The target is the bacterial phosphocarrier protein HPr: MPTHKAVVTASVGLHARPAAVFVRAVTDTGLPVTIAKAGISGVDARSLLQVMAADFHHGCEVELGVNETALNGPASHQEAREALKDLAGLLESQGAP

The starting antibody Fv, numbered sequentially along each chain: VH: QVQLQESGPGLVKPSETLSLTCTVSGFSISDDLWHWVRQAPGKGLEWLGVIVYSGEARYNTPFTSRLTISVDTSKNQFSLKLSSVTAADTAVYYCARTSFDDSDHWGQGTLVTVSS VL: EIVLTQSPDFQSVTPKEKVTITCRASQSVSDFLHWYQQKPDQSPKLLIKHADELESGIPSRFSGSGSGTDFTLTINSLEAEDAATYYCQQFKGAKYTFGQGTKLEIK

Here is the predicted structure of the unmutated complex.
Amino acid sequence: MPTHKAVVTASVGLHARPAAVFVRAVTDTGLPVTIAKAGISGVDARSLLQVMAADFHHGCEVELGVNETALNGPASHQEAREALKDLAGLLESQGAP
Amino acid sequence: QVQLQESGPGLVKPSETLSLTCTVSGFSISDDLWHWVRQAPGKGLEWLGVIVYSGEARYNTPFTSRLTISVDTSKNQFSLKLSSVTAADTAVYYCARTSFDDSDHWGQGTLVTVSS
Amino acid sequence: EIVLTQSPDFQSVTPKEKVTITCRASQSVSDFLHWYQQKPDQSPKLLIKHADELESGIPSRFSGSGSGTDFTLTINSLEAEDAATYYCQQFKGAKYTFGQGTKLEIK
Repeated sequence: MPTHKAVVTASVGLHARPAAVFVRAVTDTGLPVTIAKAGISGVDARSLLQVMAADFHHGCEVELGVNETALNGPASHQEAREALKDLAGLLESQGAP
Repeated sequence: QVQLQESGPGLVKPSETLSLTCTVSGFSISDDLWHWVRQAPGKGLEWLGVIVYSGEARYNTPFTSRLTISVDTSKNQFSLKLSSVTAADTAVYYCARTSFDDSDHWGQGTLVTVSS
Repeated sequence: EIVLTQSPDFQSVTPKEKVTITCRASQSVSDFLHWYQQKPDQSPKLLIKHADELESGIPSRFSGSGSGTDFTLTINSLEAEDAATYYCQQFKGAKYTFGQGTKLEIK
């Protein structure tokens, strides 16, 4: 199962505009991406309201994932790994002044 | 300039459906959080629910069986339907925007009276 | 369900005095709490966001503090125009709850 760790760097956490930007990027991948933190099962990263409800605050370490059942063969696994890396980069770029 | 304006019937009969529309100007509904809030005469504010441009909504728990919020991005409007109303649903109804830049905007409110 | 309990429900206050209003949440809301002001026949107005961030255009005599379950709104030198009802509002979990309100009147 492809996963990638990231840190939420937006000062407000994954709320408001940072959350909307992230969820839109997830939707653009076309993949059923999940986002999780300690104590929370992965939530659907395509849902703005679920992402904000999970309260991913500034400095929170998260794990992005794509469920194996959504993937078909080695090429789709590689596509998922690359998409997750790009999404992690987005999360880590939101803290820059 | 940004404006939110509530519209709909000011009088609704008991057991019928209360239906309101918020018309948004100066913004696109394609972003932000869009709320319905009500205030019974002489009472406090009561949050009803929120919707985002995708049509995904969340409702205050007591209303989950009676309340539907919907959005029409082509008309830049969002709407409320509250079924099976009683006199307890008489209130001023506000639509509101919570900006992702943390500003907010409120309509001026519309009184809906539930009476025979 | 998160319940917000404000204290006091009502307070009659003298101009230029310091006013403190509290909001207690039934469970932690971190700093996901706003303060609103509502004058008679007006829509609510955002004063303080995220417990302690003053909204643009709001006078500096208003301040907020707290995190978790206990929050405070302070008016350091009350003015006559501050006569209003004040609400705390939590937004944790993208479900929103208002406190019952605190009405301030000027003596």

All structures and outcomes here are computed rather than measured, with each edit's effect inferred from a predicted interface.

## Light-chain position 93

How would light-chain Gly93Leu change the binder's engagement with the target? Predicted engagement stays about the same, so the edit is not kept.

In CDR-L3, glycine only grazes target Ala53, whereas leucine rests against target Ala53 and Asp55. Elsewhere, heavy-chain Val50 gains contact with target Leu49 while heavy-chain Leu33 loses target Met52, so the changes may cancel.

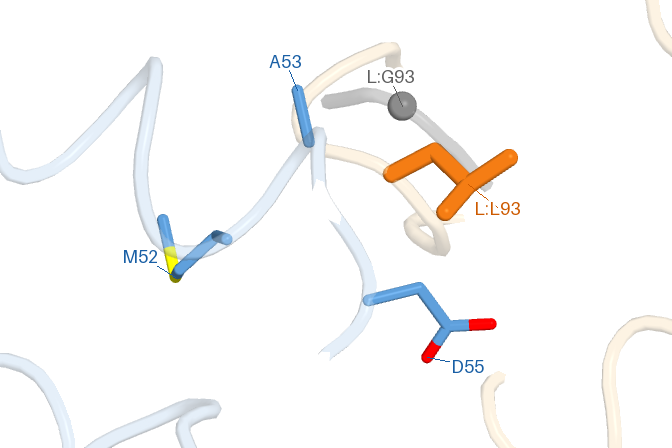
Light-chain Gly93Leu, with the old residue gray, the new one orange, and target Met52, Ala53 and Asp55 blue. In every panel, a dashed line is a polar contact in that particular model; some don't hold up in repeat predictions, and the text doesn't count them.

## Heavy-chain positions 56 to 58

Are heavy-chain Glu56Lys, Ala57Val and Arg58Leu likely to hurt the interaction? Yes, they are predicted to hurt it badly, and the starting design stays.

In CDR-H2, Glu56 hydrogen-bonds to target Ser47 and lies against target Leu49, while the other two residues make only glancing contacts. The variant has no reliable pose. Reversing the charge at position 56 is a plausible cause, though not isolated here.

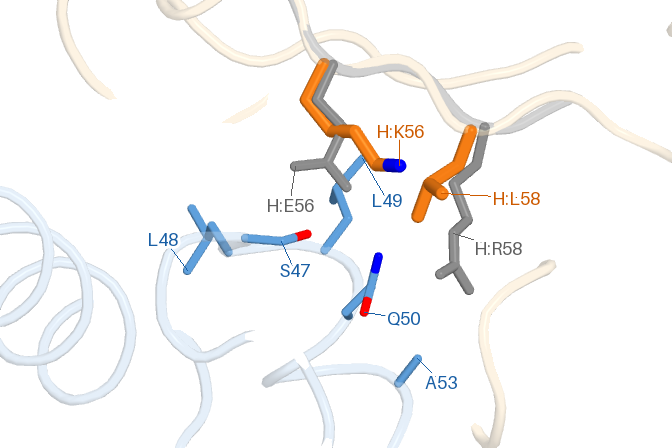
Heavy-chain Glu56Lys and Arg58Leu, overlaid on the earlier pose near target Ser47, Leu49 and Ala53.

## Edits in three loops

Is a variant with heavy-chain Glu56Asn and Asp102Trp plus light-chain Gly93Met better, worse or the same for binding? It is predicted to be worse than the best design so far and is dropped.

Of the replaced residues, only Glu56 has substantial target contacts. Shorter, neutral asparagine may not reproduce them, but the new pose is too uncertain to tell.

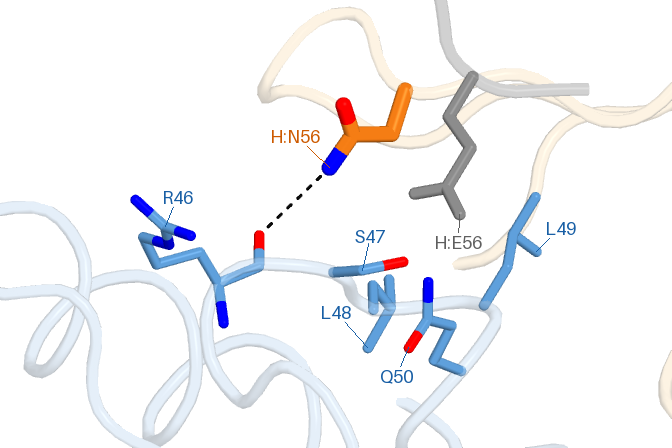
Heavy-chain Glu56Asn beside target Ser47, Leu48 and Leu49.

## Rearranging the aromatic residues

Should we expect heavy-chain Leu33Phe, Val52Ile and Phe100Glu with light-chain Phe91Trp to keep, gain or lose binding? The prediction is a gain, and all four edits carry forward.

In CDR-H1, Leu33 reaches only target Met52, while phenylalanine also covers target Ala16, Leu48 and Leu49. Heavy-chain position 52 shifts from target Leu49 to Leu48. In CDR-H3, Glu100 trades packing against target Ala16, Ala20 and Leu48 for salt bridges to target Arg17 and Arg24 and a backbone hydrogen bond to Arg17.

Light-chain Trp91 meets target His15 and Met52, hydrogen-bonding to the histidine, where phenylalanine has no lasting contact. Heavy-chain Glu56 and Asp102 gain hydrogen bonds to the target's Leu49 backbone and His15, respectively. Fuller coverage of the hydrophobic patch may explain the gain, but no single edit can be credited.

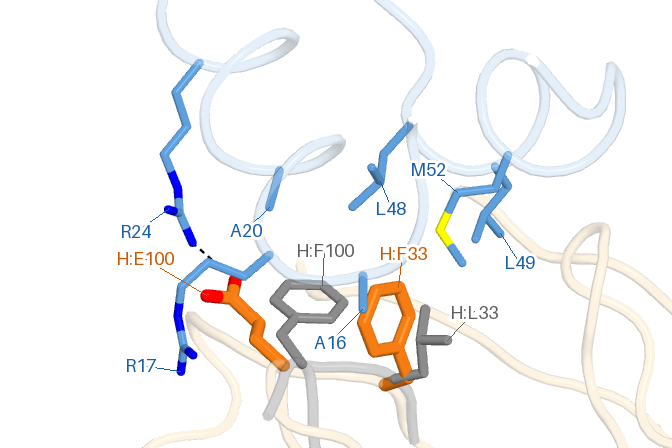
Heavy-chain Phe100Glu and Leu33Phe with target Arg17, Arg24, Leu48 and Met52.

## Three heavy-chain acids

Do heavy-chain Asp31Gly, Glu56Leu and Asp101Glu make the association less stable? Yes, it is predicted to be far less stable, so they are discarded.

Asp31 forms a salt bridge with target Arg24, and Glu56 now hydrogen-bonds to target Ser47 and the backbone of Leu48 and Leu49. Asp101 merely brushes target Arg17. The variant cannot be placed reliably, perhaps because glycine and leucine cannot supply those polar links.

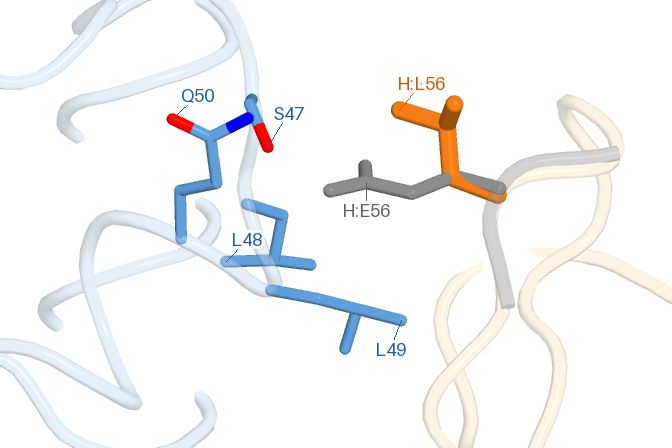
Heavy-chain Glu56Leu, overlaid on the earlier pose near target Ser47, Leu48 and Leu49.

## Polar edits on both chains

Say we introduce heavy-chain Glu100Asp with light-chain Phe32Tyr and Gly93Asn: gain, loss or no real change? No real change in binding is predicted, and none is kept.

The shorter Asp100 retains the salt bridge to target Arg17 but loses the backbone bond and the bridge to target Arg24. In CDR-L1, Tyr32 stays against target His15 and exchanges packing on target Val12 for a hydrogen bond to its backbone, possibly compensating. Asn93 only skims target Ala53.

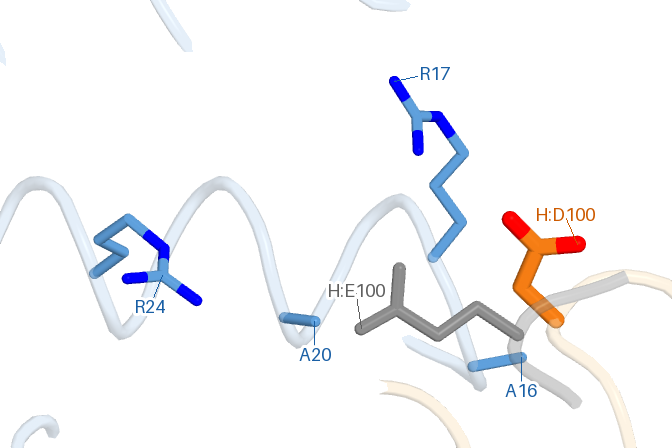
Heavy-chain Glu100Asp with target Arg17, Ala20 and Arg24.

## Two larger side chains and a shorter one

How would heavy-chain Asp31Phe and Glu100Asp with light-chain Ala94Leu change engagement? They greatly weaken predicted engagement and are set aside.

No dependable pose emerges. Since Glu100Asp is tolerated in the previous variant, suspicion falls on removing Asp31's salt bridge to target Arg24, or on crowding target Met52, where the small Ala94 sits.

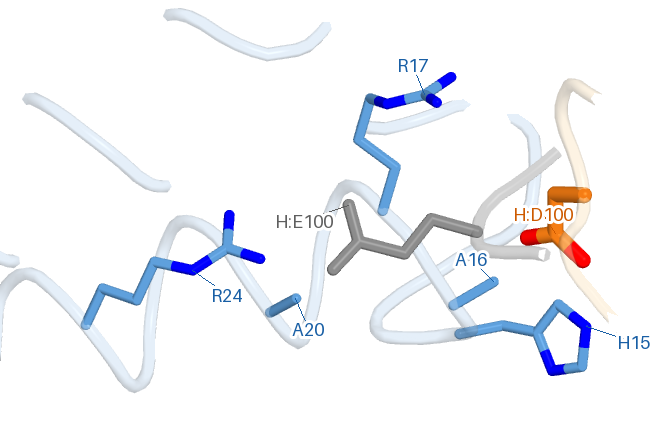
Heavy-chain Glu100Asp, overlaid on the earlier pose near target Arg17 and Arg24.

## Heavy-chain position 33

Is heavy-chain Phe33Met likely to hurt the interaction? Yes, the predicted damage is large, so Phe33 stays.

Its ring contacts target Ala16, Leu48, Leu49 and Met52, and with methionine the binder's placement becomes uncertain. Both residues are hydrophobic, which suggests that this patch also needs a broad, rigid shape.

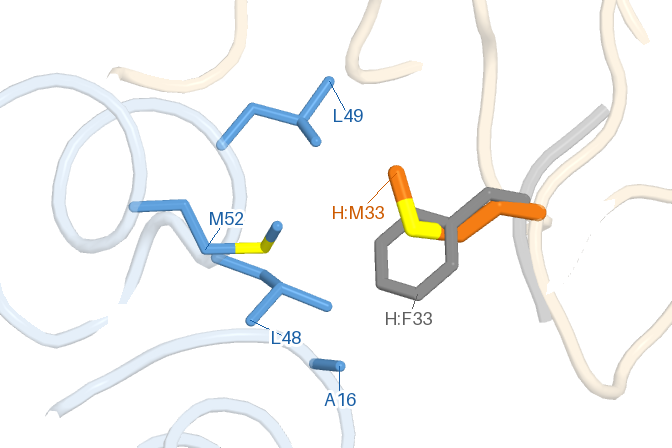
Heavy-chain Phe33Met, overlaid on the earlier pose near target Ala16, Leu48, Leu49 and Met52.

## Heavy-chain position 56

Is heavy-chain Glu56Phe better, worse or the same as the best design so far? It is far worse in predicted binding, and glutamate stays.

The variant finds no convincing pose. A phenyl ring cannot accept the hydrogen bonds offered by target Ser47 and the backbone of Leu48 and Leu49, so this lone edit suggests they matter despite the greasy surroundings.

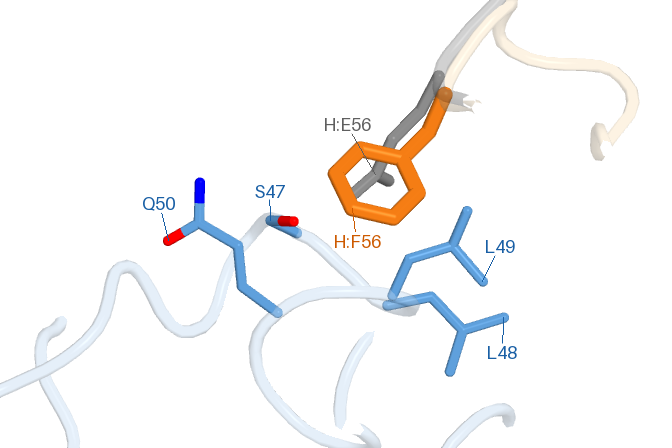
Heavy-chain Glu56Phe, overlaid on the earlier pose near target Ser47, Leu48 and Leu49.

## Tyrosine, glutamate and valine

Would heavy-chain Glu56Tyr and Asp101Glu with light-chain Gly93Val keep, gain or lose binding? A large loss is expected, and the edits are dropped.

Asp101 and Gly93 hardly touch the target, making Glu56 the likeliest source. Tyrosine can hydrogen-bond, but probably cannot fit beside target Ser47 as a carboxylate does. The new contacts are unresolved.

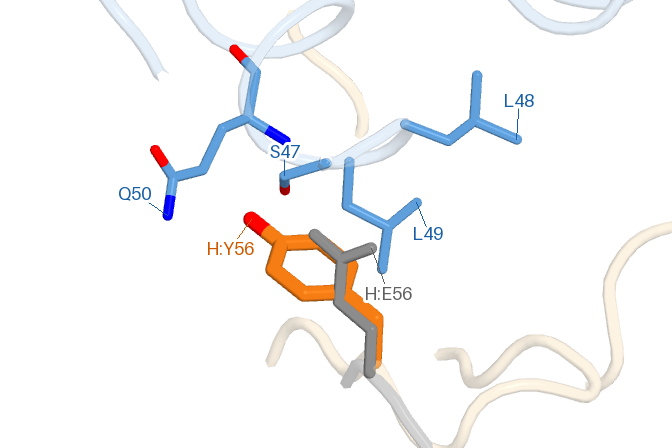
Heavy-chain Glu56Tyr, overlaid on the earlier pose near target Ser47, Leu48 and Leu49.

## Three acids and an alanine

Do heavy-chain Glu56Thr, Glu100Trp and Asp102Gly with light-chain Ala94Leu destabilize the association? Yes, the modelled association is much less stable, and none is retained.

The edits remove acids that bond to target Ser47, Arg17, Arg24 and His15, and add bulk beside target Met52. With no trustworthy pose, their separate effects remain unknown.

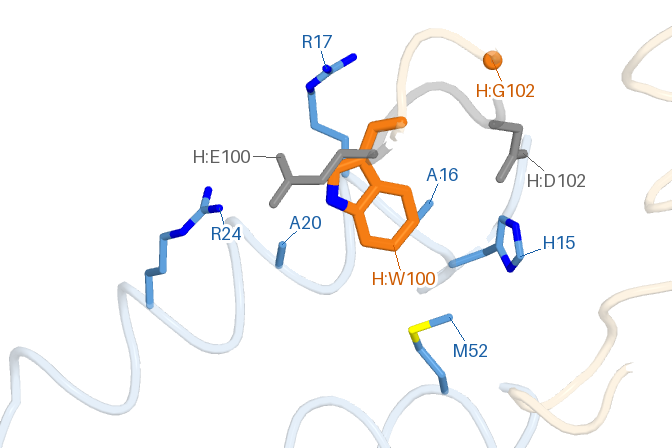
Heavy-chain Glu100Trp and Asp102Gly, overlaid on the earlier pose near target His15, Arg17 and Arg24.

## Heavy-chain position 100

Say we make heavy-chain Glu100Leu alone: gain, loss or no real change? Predicted binding gains, making this the best design so far.

Leucine gives up glutamate's salt bridges to target Arg17 and Arg24 and nestles against Arg17 and Ala20 on that helix. Heavy-chain Asp102 also loses its hydrogen bond to target His15. Nonpolar packing may be worth more here because charged groups pay a price for shedding water.

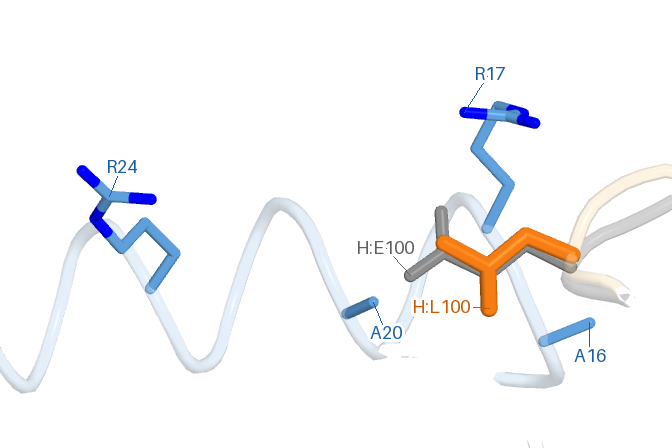
Heavy-chain Glu100Leu with target Arg17, Ala20 and Arg24.

## Heavy-chain position 101

How would heavy-chain Asp101Tyr change engagement? It sharply weakens predicted engagement, so aspartate remains.

Asp101 only brushes target Arg17, and the variant has no settled pose, so contacts do not explain a loss this large. Charge attraction or limited room could be responsible.

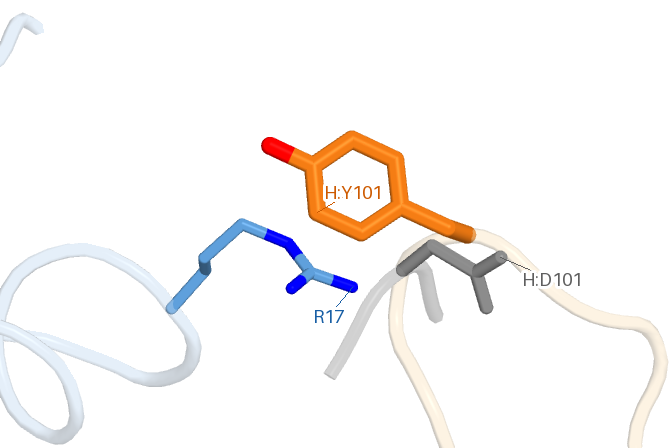
Heavy-chain Asp101Tyr, overlaid on the earlier pose near target Arg17.

## Redistributing charge

Are heavy-chain Asp104Thr and light-chain Phe32Asp and Gly93Lys likely to hurt the interaction? No, they are predicted to help, and all three carry forward.

Lys93 lies against target Ala53 and Asp55, replacing glycine's faint contacts. Asp32 gives up phenylalanine's packing on target Val12 and His15, only grazing the latter, and position 104 has no steady contact either way. Leucine at light-chain 93 reaches the same residues without benefit in the starting design, so positive charge near target Asp55 may matter, though this variant does not isolate it.

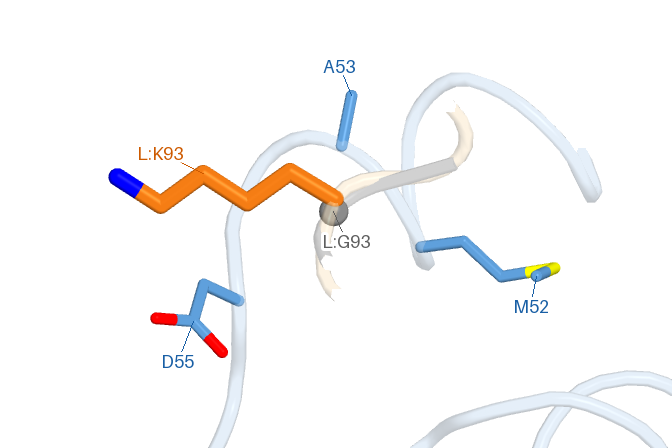
Light-chain Gly93Lys with target Met52, Ala53 and Asp55.

## Two serines and a tyrosine

Is a variant with heavy-chain Ser54Asn and Ser99Asp plus light-chain Tyr96Ala better, worse or the same? It is predicted to bind better and becomes the best design so far.

None of these loop positions steadily contacts the target before or after, and heavy-chain Glu56 loses its hydrogen bond to the backbone of target Leu49. The contacts do not explain the improvement.

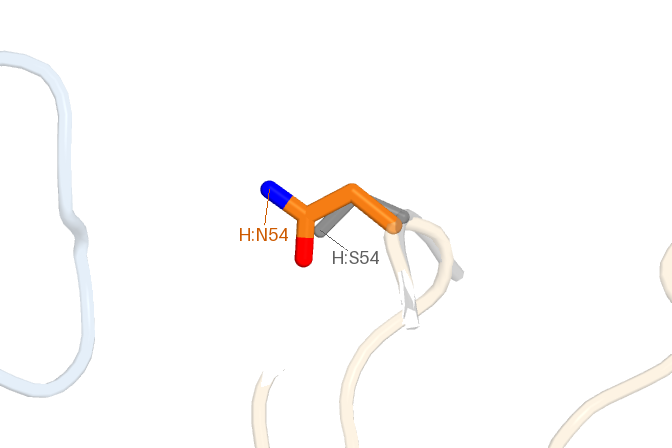
Heavy-chain Ser54Asn, with no target residue close enough to draw.

## Heavy-chain position 57

Does heavy-chain Ala57Ser make the association less stable? No, predicted stability is about the same, and alanine stays.

Both residues only skim target Leu49, so the added hydroxyl appears to contribute little.

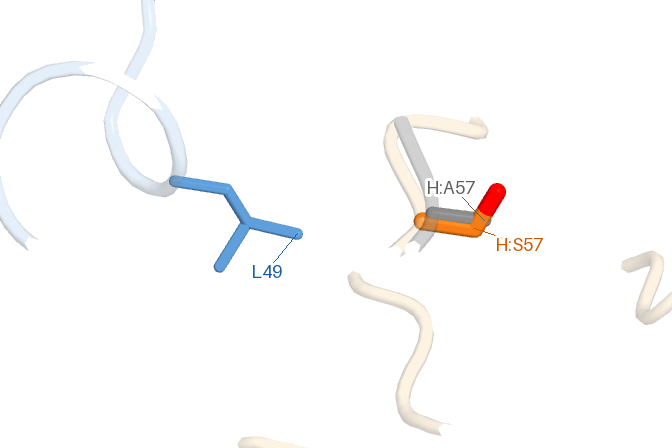
Heavy-chain Ala57Ser beside target Leu49.

## What HPr wants from a binder

The best design overall, predicted to bind far better than the start: VH: QVQLQESGPGLVKPSETLSLTCTVSGFSISDDFWHWVRQAPGKGLEWLGVIIYNGEARYNTPFTSRLTISVDTSKNQFSLKLSSVTAADTAVYYCARTDLDDSTHWGQGTLVTVSS VL: EIVLTQSPDFQSVTPKEKVTITCRASQSVSDDLHWYQQKPDQSPKLLIKHADELESGIPSRFSGSGSGTDFTLTINSLEAEDAATYYCQQWKKAKATFGQGTKLEIK

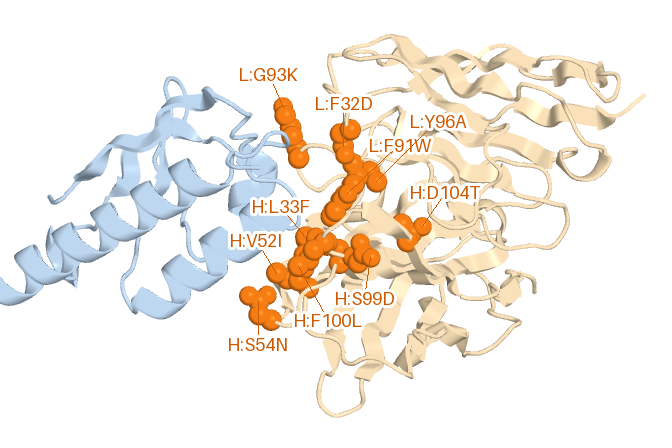
The final complex, with the target pale blue, the binder pale orange and side chains that differ from the start as orange spheres.

The predictions favor a hydrophobic center covering target Ala16, Leu48, Leu49 and Met52, supplied by the ring of heavy-chain Phe33 alongside heavy-chain Ile52 and light-chain Trp91. At heavy-chain 100, they prefer leucine against target Arg17 and Ala20 to a salt-bridging glutamate.

Around that center, they favor heavy-chain acids: Glu56 at target Ser47, Asp31 at target Arg24, Asp101 at target Arg17 and Asp102 at target His15. Light-chain Lys92 forms a salt bridge with target Asp55, with light-chain Lys93 packed alongside.

They disfavor methionine at heavy-chain 33, tyrosine at heavy-chain 101 and every tested variant that replaces heavy-chain Glu56. Replacing heavy-chain Asp31 or Asp102, or enlarging light-chain Ala94, also looks risky, although that evidence comes only from combined edits.